# Side-chain preferences of a minibinder against a YdhG-like protein

The target was a YdhG-like domain-containing protein from Alphaproteobacteria: MAKTTETWFSELDPAQYEIAESLRARIEQAGPGLTCKLAWGFPCWSGTERIFSIAALKDRCNLQIFYGAELAPSFPSRIEGTGKALRHVKVHSVNQVDAQLDQIIEAAIRLDAIDPRPVR

The starting design was a 72-residue minibinder: NMSPEERRRLLRKVKRFLRRLKREGKALSPDAVMKELKKYEDDPDFDVVAIQDMLIEDFETSEEIAAFIASD

Computed backbone of the complex, before any changes:
């Protein structure tokens, strides 16, 4: 049986769940019109194109950002990774879901609205 | 930023990993691949996050994965 987005969140360990739910809340607050479905077994939010996904790791969640390469110069201490466009922010605790992360989330949503680009 | 050379090395490593899974009779669906990849989370020579990021970015279906491992 295919896993739903709600099942993905409900099956997380408590620490990962707290982080992932905080990320979801910030994404959905900044982009109430975004749609979320699983992609590669990760929750993935889309506007015009894919914008975010969340990967749960044993000691953190990664917020994956499909506009990451464009945003990384503006947020060099937070956005990292090696993809063509996709980058991520490591989130080890809910304290790191902060105002700077909100700025990153808002910037990614704005790029998708103004200058959307296919990831591939 | 990953250099073109670094990306080519990552792609070769990913292709070998996926080909091994196929030889072992494993499904190459996105979910199945991610489940197998999780086993390497603690391996310092196997950058699970870089591979996850690449797979999520470049592939969406089992057919795309199959085409990738069949290519030169």
């Amino acid at each position: 049986m295919a896993k739903t987005t709600e099942t993905w969140f409900s099956e997380l360990d408590p620490a990962q769940y707290e982080i992932a739910e905080s990320l979801r809340a910030r994404i959905e607050q900044a982009g109430p019109g975004l749609t979320c479905k699983l992609a590669w077994g990760f929750p993935c939010w889309s506007g015009t194109e894919r914008i975010f996904s969340i990967a749960a790791l044993k000691d953190r969640c990664n917020l994956q950002i499909f506009y990451g390469a464009e945003l990384a110069p503006s947020f060099p201490s937070r956005i990292e990774g090696t993809g063509k466009a996709l980058r991520h922010v490591k989130v080890h605790s809910v304290n790191q879901v902060d105002a700077q992360l909100d700025q990153i989330i808002e910037a990614a949503i704005r790029l998708d609205a103004i200058d959307p680009r296919p990831v591939r | 930023n990953m250099s073109p050379e670094e990306r080519r090395r990552l792609l070769r490593k990913v292709k070998r990993f996926l080909r091994r899974l196929k030889r072992e009779g494993k499904a190459l669906s996105p979910d199945a691949v991610m489940k197998e990849l999780k086993k390497y989370e603690d391996d310092p020579d196997f950058d699970v996050v870089a591979i996850q990021d690449m797979l999520i970015e470049d592939f969406e279906t089992s057919e795309e994965i199959a085409a990738f491992i069949a290519s030169d």

The site on the target comprised an aromatic patch (Trp40, Phe42, Phe66) with Arg50 and Arg120 nearby, a loop from Thr82 to Leu86, and an edge at Leu57 and Lys58. All structures and effects described here were computed, and none was confirmed by experiment. Each candidate carried mutations in the binder and was compared with the baseline, the best design up to that point.

## The target's loop and aromatic patch

The first candidate combined Pro30→Leu and Glu57→Gln. Pro30 lay against target Trp40, while Glu57 hydrogen-bonded to the backbone of target Lys84, Ala85 and Leu86. Predicted binding was essentially unchanged, and neither mutation was kept. Leu30 still met the tryptophan and Gln57 retained the hydrogen bonds, suggesting that they did not require a negative charge.

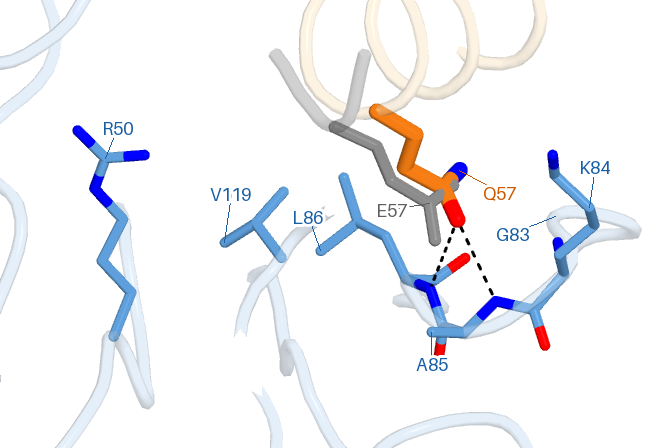
Glu57→Gln near target Lys84, Ala85 and Leu86, with the old side chain gray, the new one orange and target residues blue. Throughout, dashed lines are the polar contacts of just the one model drawn; a bond that most other predictions lack is treated as absent in the text.

Asp31→Glu lengthened a helix 2 side chain that hydrogen-bonded to the backbone of target Gly41. It was predicted to strengthen binding and entered the baseline. Glu31 rested against Gly41 without that bond, and binder Lys38 gained a hydrogen bond to the backbone of target Ala56. Releasing the short aspartate tether may have let the helix settle more favorably.

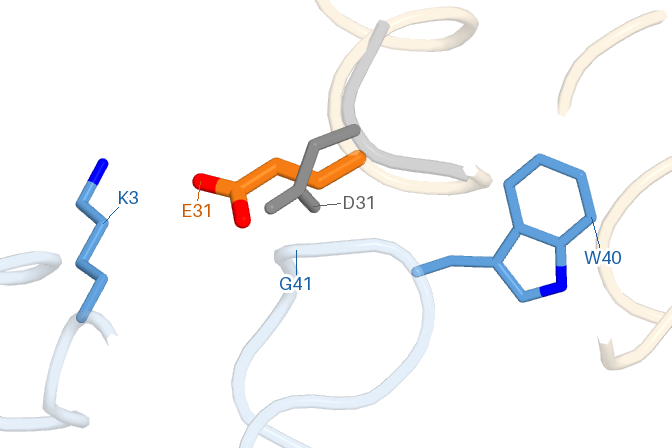
Asp31→Glu beside target Lys3, Trp40 and Gly41.

Val33→Tyr and Phe59→Trp enlarged two residues that touched target Trp40, the latter also through a backbone hydrogen bond. The pair was predicted to weaken binding greatly and was dropped. No reliable binding pose emerged. Crowding around the tryptophan was plausible, but neither mutation could be singled out.

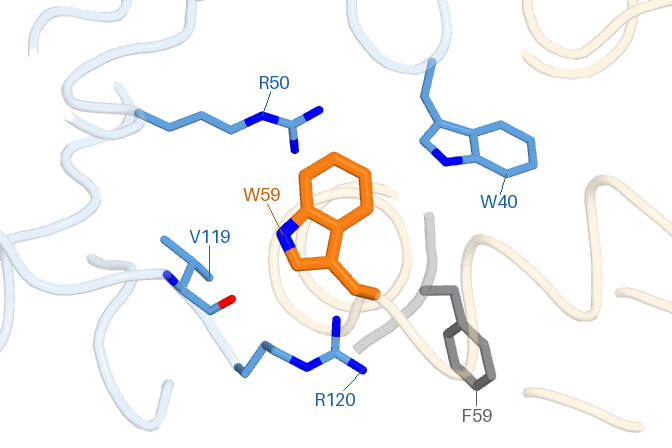
Phe59→Trp among target Trp40, Arg50, Val119 and Arg120.

Val49→Phe altered a helix 3 residue that only grazed target Leu57, Arg60, Asn62 and His88. This candidate was predicted to weaken binding, so valine stayed. Although the ring gained contact with target Leu57, its bulk may have suited the mostly polar surroundings poorly.

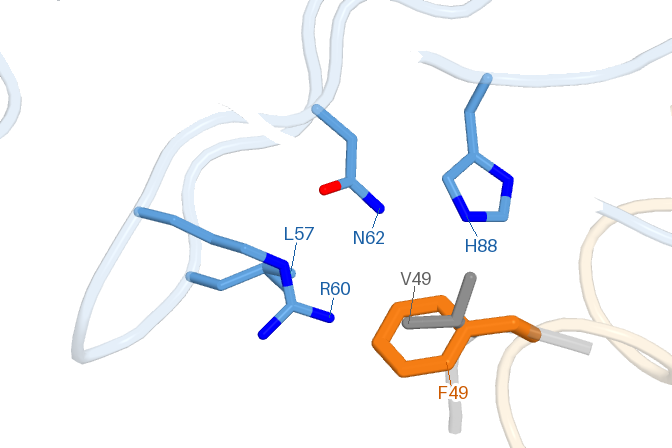
Val49→Phe facing target Leu57, Arg60, Asn62 and His88.

Ile56→His was paired with Phe59→Arg. Ile56 nestled among target Trp40, Phe42, Phe66 and Leu86, and Phe59 adjoined the same tryptophan. Predicted binding weakened sharply, and the baseline stood. The binder could not be placed with confidence, possibly because polar groups had replaced hydrophobic ones at the aromatic patch.

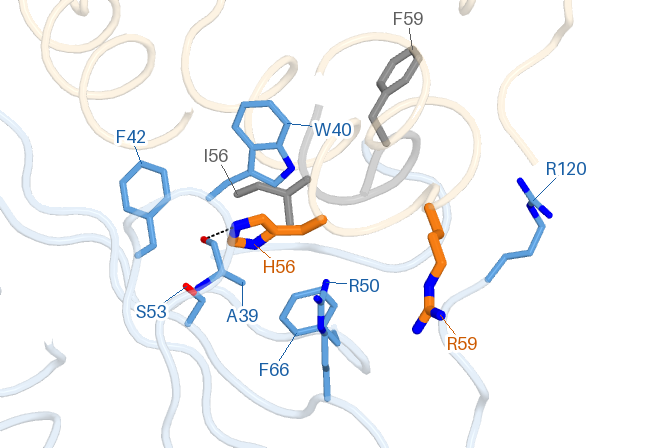
Ile56→His and Phe59→Arg with target Trp40, Phe42, Arg50 and Phe66.

## The polar rim and the flank of target Trp40

Asp53→Ser and Asp58→Asn removed two charges from helix 3. Asp53 touched target Leu86 and hydrogen-bonded to His88; Asp58 formed a salt bridge with target Lys84 and a backbone hydrogen bond to Arg120. Together they were predicted to strengthen binding, and both were carried forward. Ser53 and Asn58 made only marginal contacts, which did not explain the gain. One possibility was a lower cost of stripping water from the helix on binding.

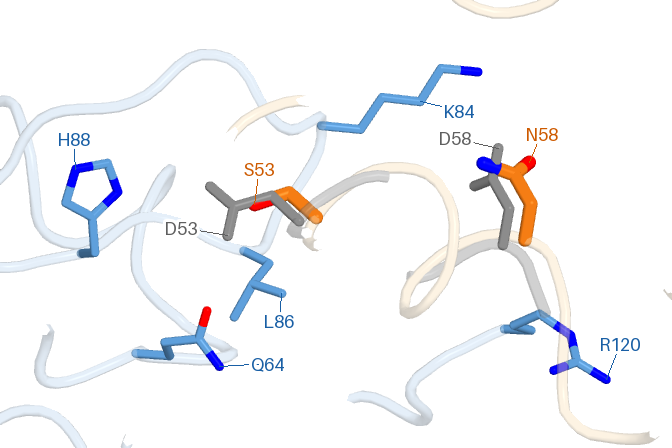
Asp53→Ser and Asp58→Asn near target Lys84, Leu86, His88 and Arg120.

The next candidate carried Asp42→Glu and Leu55→Tyr. Asp42 formed a salt bridge with target Lys58, whereas Leu55 had no persistent partner in this baseline. The combination was predicted to weaken binding and was set aside. Glu42 kept the bridge and Tyr55 reached target Trp40, so the contacts left the loss unexplained.

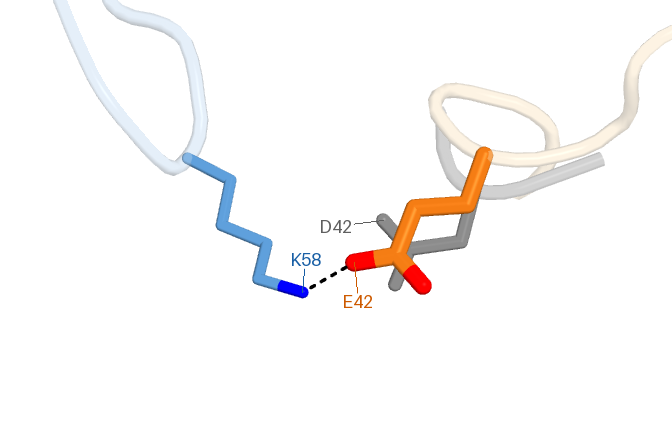
Asp42→Glu beside target Lys58.

Val49→His and Glu64→Ser changed the valine near target Leu57 and a helix 4 glutamate that paired with target Arg120. They were predicted to weaken binding substantially and were discarded. His49 lay against Leu57, the salt bridge vanished, and the binder shifted, losing the contact between its Met34 and target Phe42. Bulk at position 49 may again have been unfavorable, though the missing bridge could also have contributed.

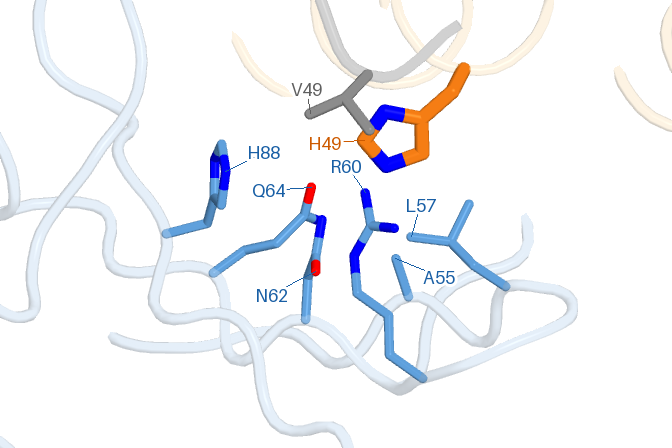
Val49→His facing target Leu57, Arg60, Asn62 and His88.

Phe59→Arg was then tested alone. In this baseline, Phe59 engaged target Trp40 only through a backbone hydrogen bond. The mutation was predicted to weaken binding severely and was not retained. No dependable pose remained, so the side chain mattered despite its lack of steady contacts. The phenyl ring may have supported the binder's loop, and arginine may also have been repelled by target Arg120.

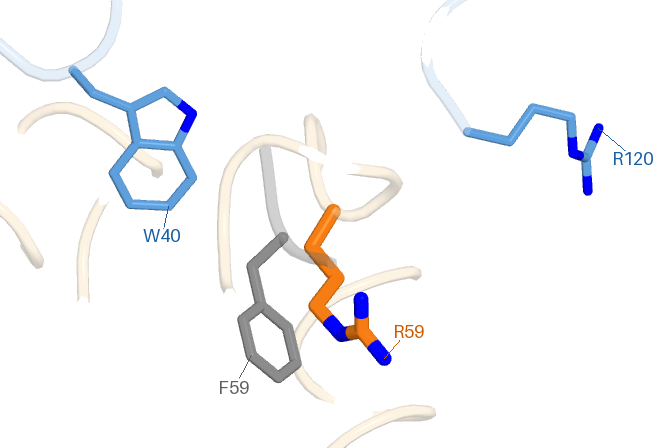
Phe59→Arg near target Trp40 and Arg120.

Asn1→Ser, Phe46→Val and Leu55→Phe came together. Asn1 hydrogen-bonded to target Arg87, and the other two had no lasting target contact. The trio was predicted to strengthen binding and became part of the baseline. Ser1 merely brushed Arg87, Val46 remained unengaged, and Phe55 lay against target Trp40. Aromatic packing could have helped, but it was not isolated, and Tyr55 had made the same contact in a less favorable candidate.

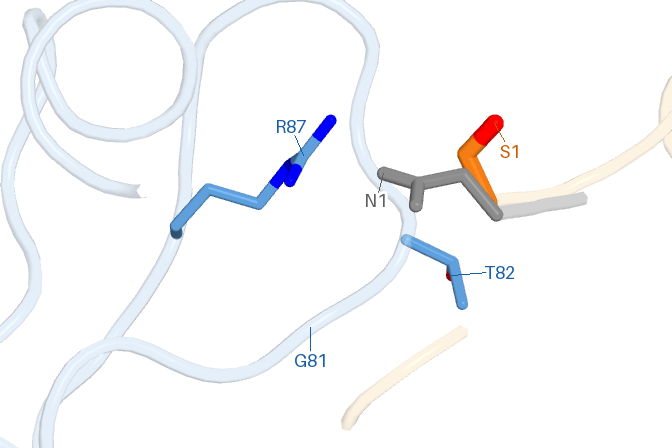
Asn1→Ser near target Gly81, Thr82 and Arg87.

Arg7→Glu reversed a positive charge lying against target Lys84, while Glu31→Ser shortened the residue resting on target Gly41. Predicted binding stayed about level, and the baseline was retained. Glu7 formed a salt bridge with Lys84, and Ser31 scarcely reached the target. The effects may have cancelled, or both may have been small, as is common for exposed polar contacts.

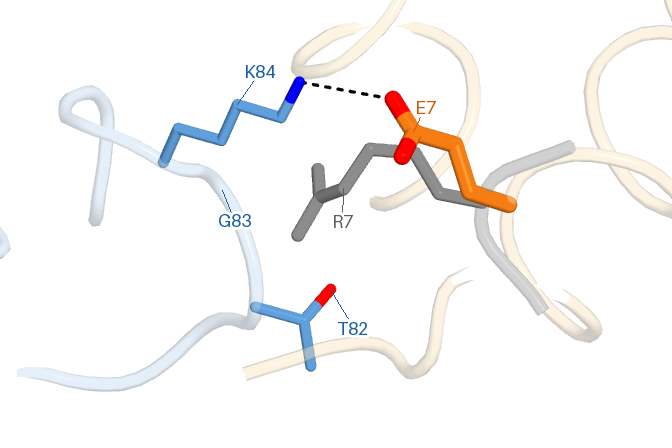
Arg7→Glu beside target Thr82, Gly83 and Lys84.

## Binder helix 3 and the neighboring loops

Another candidate joined Glu31→Phe, Ile56→Leu and Glu60→Ala. Glu31 touched target Gly41, Ile56 occupied the aromatic patch, and Glu60 lay on target Trp40 while forming a salt bridge with Arg50. A large weakening of binding was predicted, and none was adopted. The pose became too uncertain to assign contacts. Altered branching at position 56, loss of the bridge or bulk at position 31 could each have been responsible.

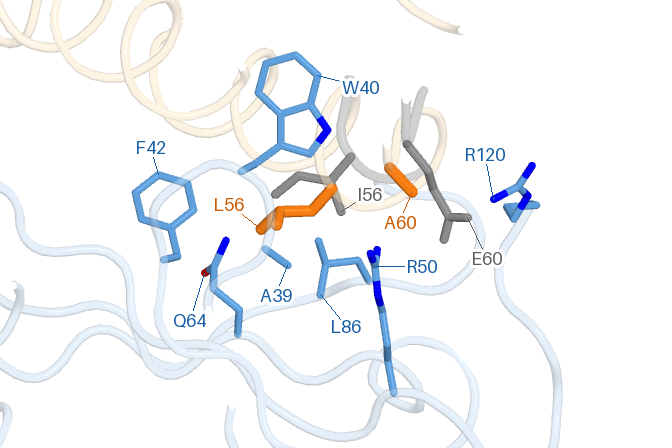
Ile56→Leu and Glu60→Ala with target Trp40, Phe42, Arg50 and Leu86.

Ser53→Glu returned an acid to a position where serine skimmed target Leu86. Binding was predicted to remain much the same, and serine was kept. Glu53 recovered the packing against Leu86 and the hydrogen bond to target His88, which perhaps only repaid the cost of desolvating its carboxylate.

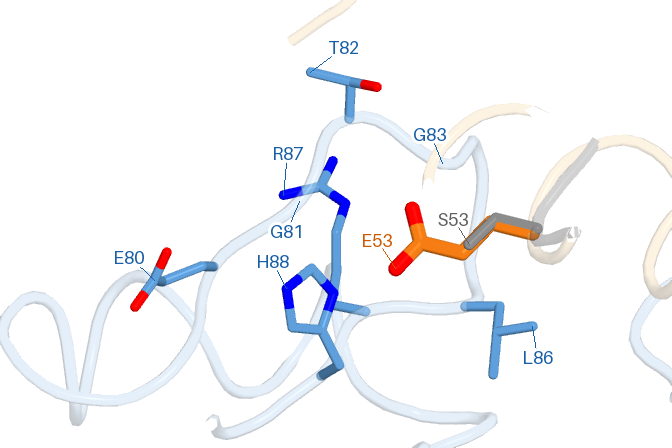
Ser53→Glu near target Leu86, Arg87 and His88.

Glu41→Gln neutralized a loop residue that contacted target Leu57 and Lys58 and hydrogen-bonded to the latter's backbone. It made no appreciable difference to predicted binding and was not carried forward. Gln41 preserved these interactions, implying that shape and hydrogen bonding mattered more here than charge.

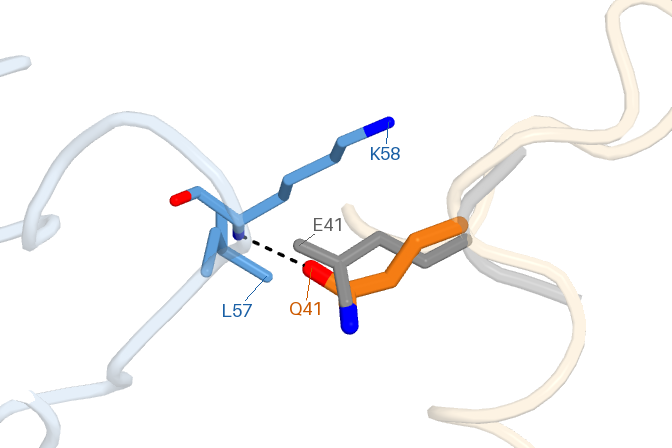
Glu41→Gln beside target Leu57 and Lys58.

Phe59→Asp and Glu60→Ile changed adjacent residues that both engaged target Trp40, with Glu60 also bridging to target Arg50. The pair was predicted to weaken binding markedly and was rejected. Asp59 took over the salt bridge and hydrogen-bonded to Trp40, while Ile60 made little contact. The new polar interactions apparently could not replace the original arrangement of a ring followed by an acid.

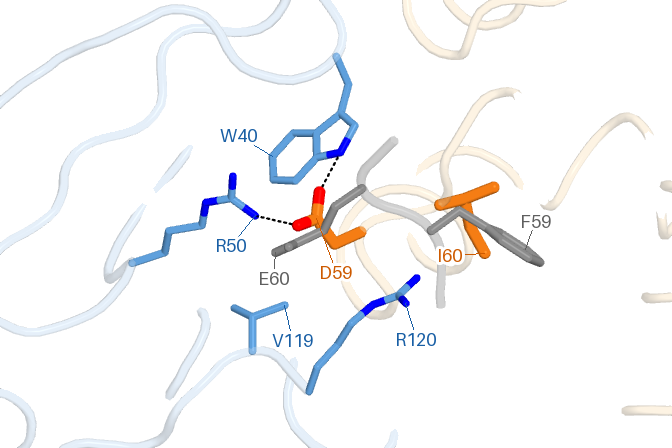
Phe59→Asp and Glu60→Ile among target Trp40, Arg50, Val119 and Arg120.

Met2→Leu, Glu57→Asp and Phe59→Met altered residues that met target Thr82, the Gly83–Leu86 stretch and Trp40, respectively. This set was predicted to weaken binding, leaving the baseline in place. Leu2 and Met59 preserved their predecessors' contacts, but Asp57 lost its packing and the hydrogen bond to target Ala85. Shorter reach was a plausible cause, although the other mutations could not be excluded.

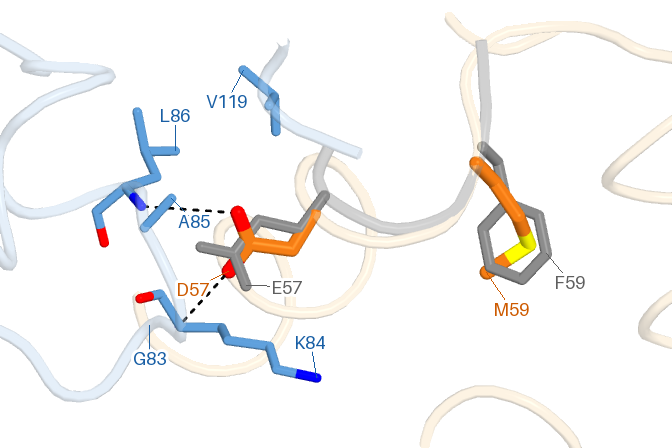
Glu57→Asp and Phe59→Met with target Lys84, Ala85, Leu86 and Val119.

## The interface as a whole

The best design carried Asn1→Ser, Asp31→Glu, Phe46→Val, Asp53→Ser, Leu55→Phe and Asp58→Asn. Its interface was confidently modelled, and it was predicted to bind far more strongly than the starting design.

Its sequence was: SMSPEERRRLLRKVKRFLRRLKREGKALSPEAVMKELKKYEDDPDVDVVAIQSMFIENFETSEEIAAFIASD

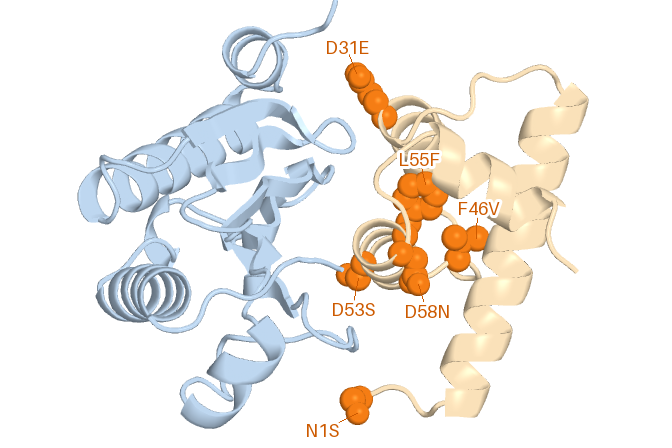
The final complex, with the target pale blue, the binder pale orange and side chains differing from the start as orange spheres.

The predictions favored a binder that covered the target's aromatic patch with hydrophobic side chains: Ile56 at the center, with Pro30, Met34 and Phe55 around target Trp40. In the adjoining binder loop they favored phenylalanine at 59 and glutamate at 60, the latter paired with target Arg50. Binder positions 41 and 57 suited side chains able to hydrogen-bond to the target backbone, with glutamate and glutamine performing similarly. Glutamate was preferred to aspartate at 31, and serine with asparagine to the aspartate pair at 53 and 58.

The predictions disfavored rings at binder position 49 and every candidate that replaced Ile56 or Phe59, although of those replacements only Phe59→Arg was tested alone. Despite the target's many basic residues, additional salt bridges and hydrogen bonds at the rim were no assurance of stronger predicted binding.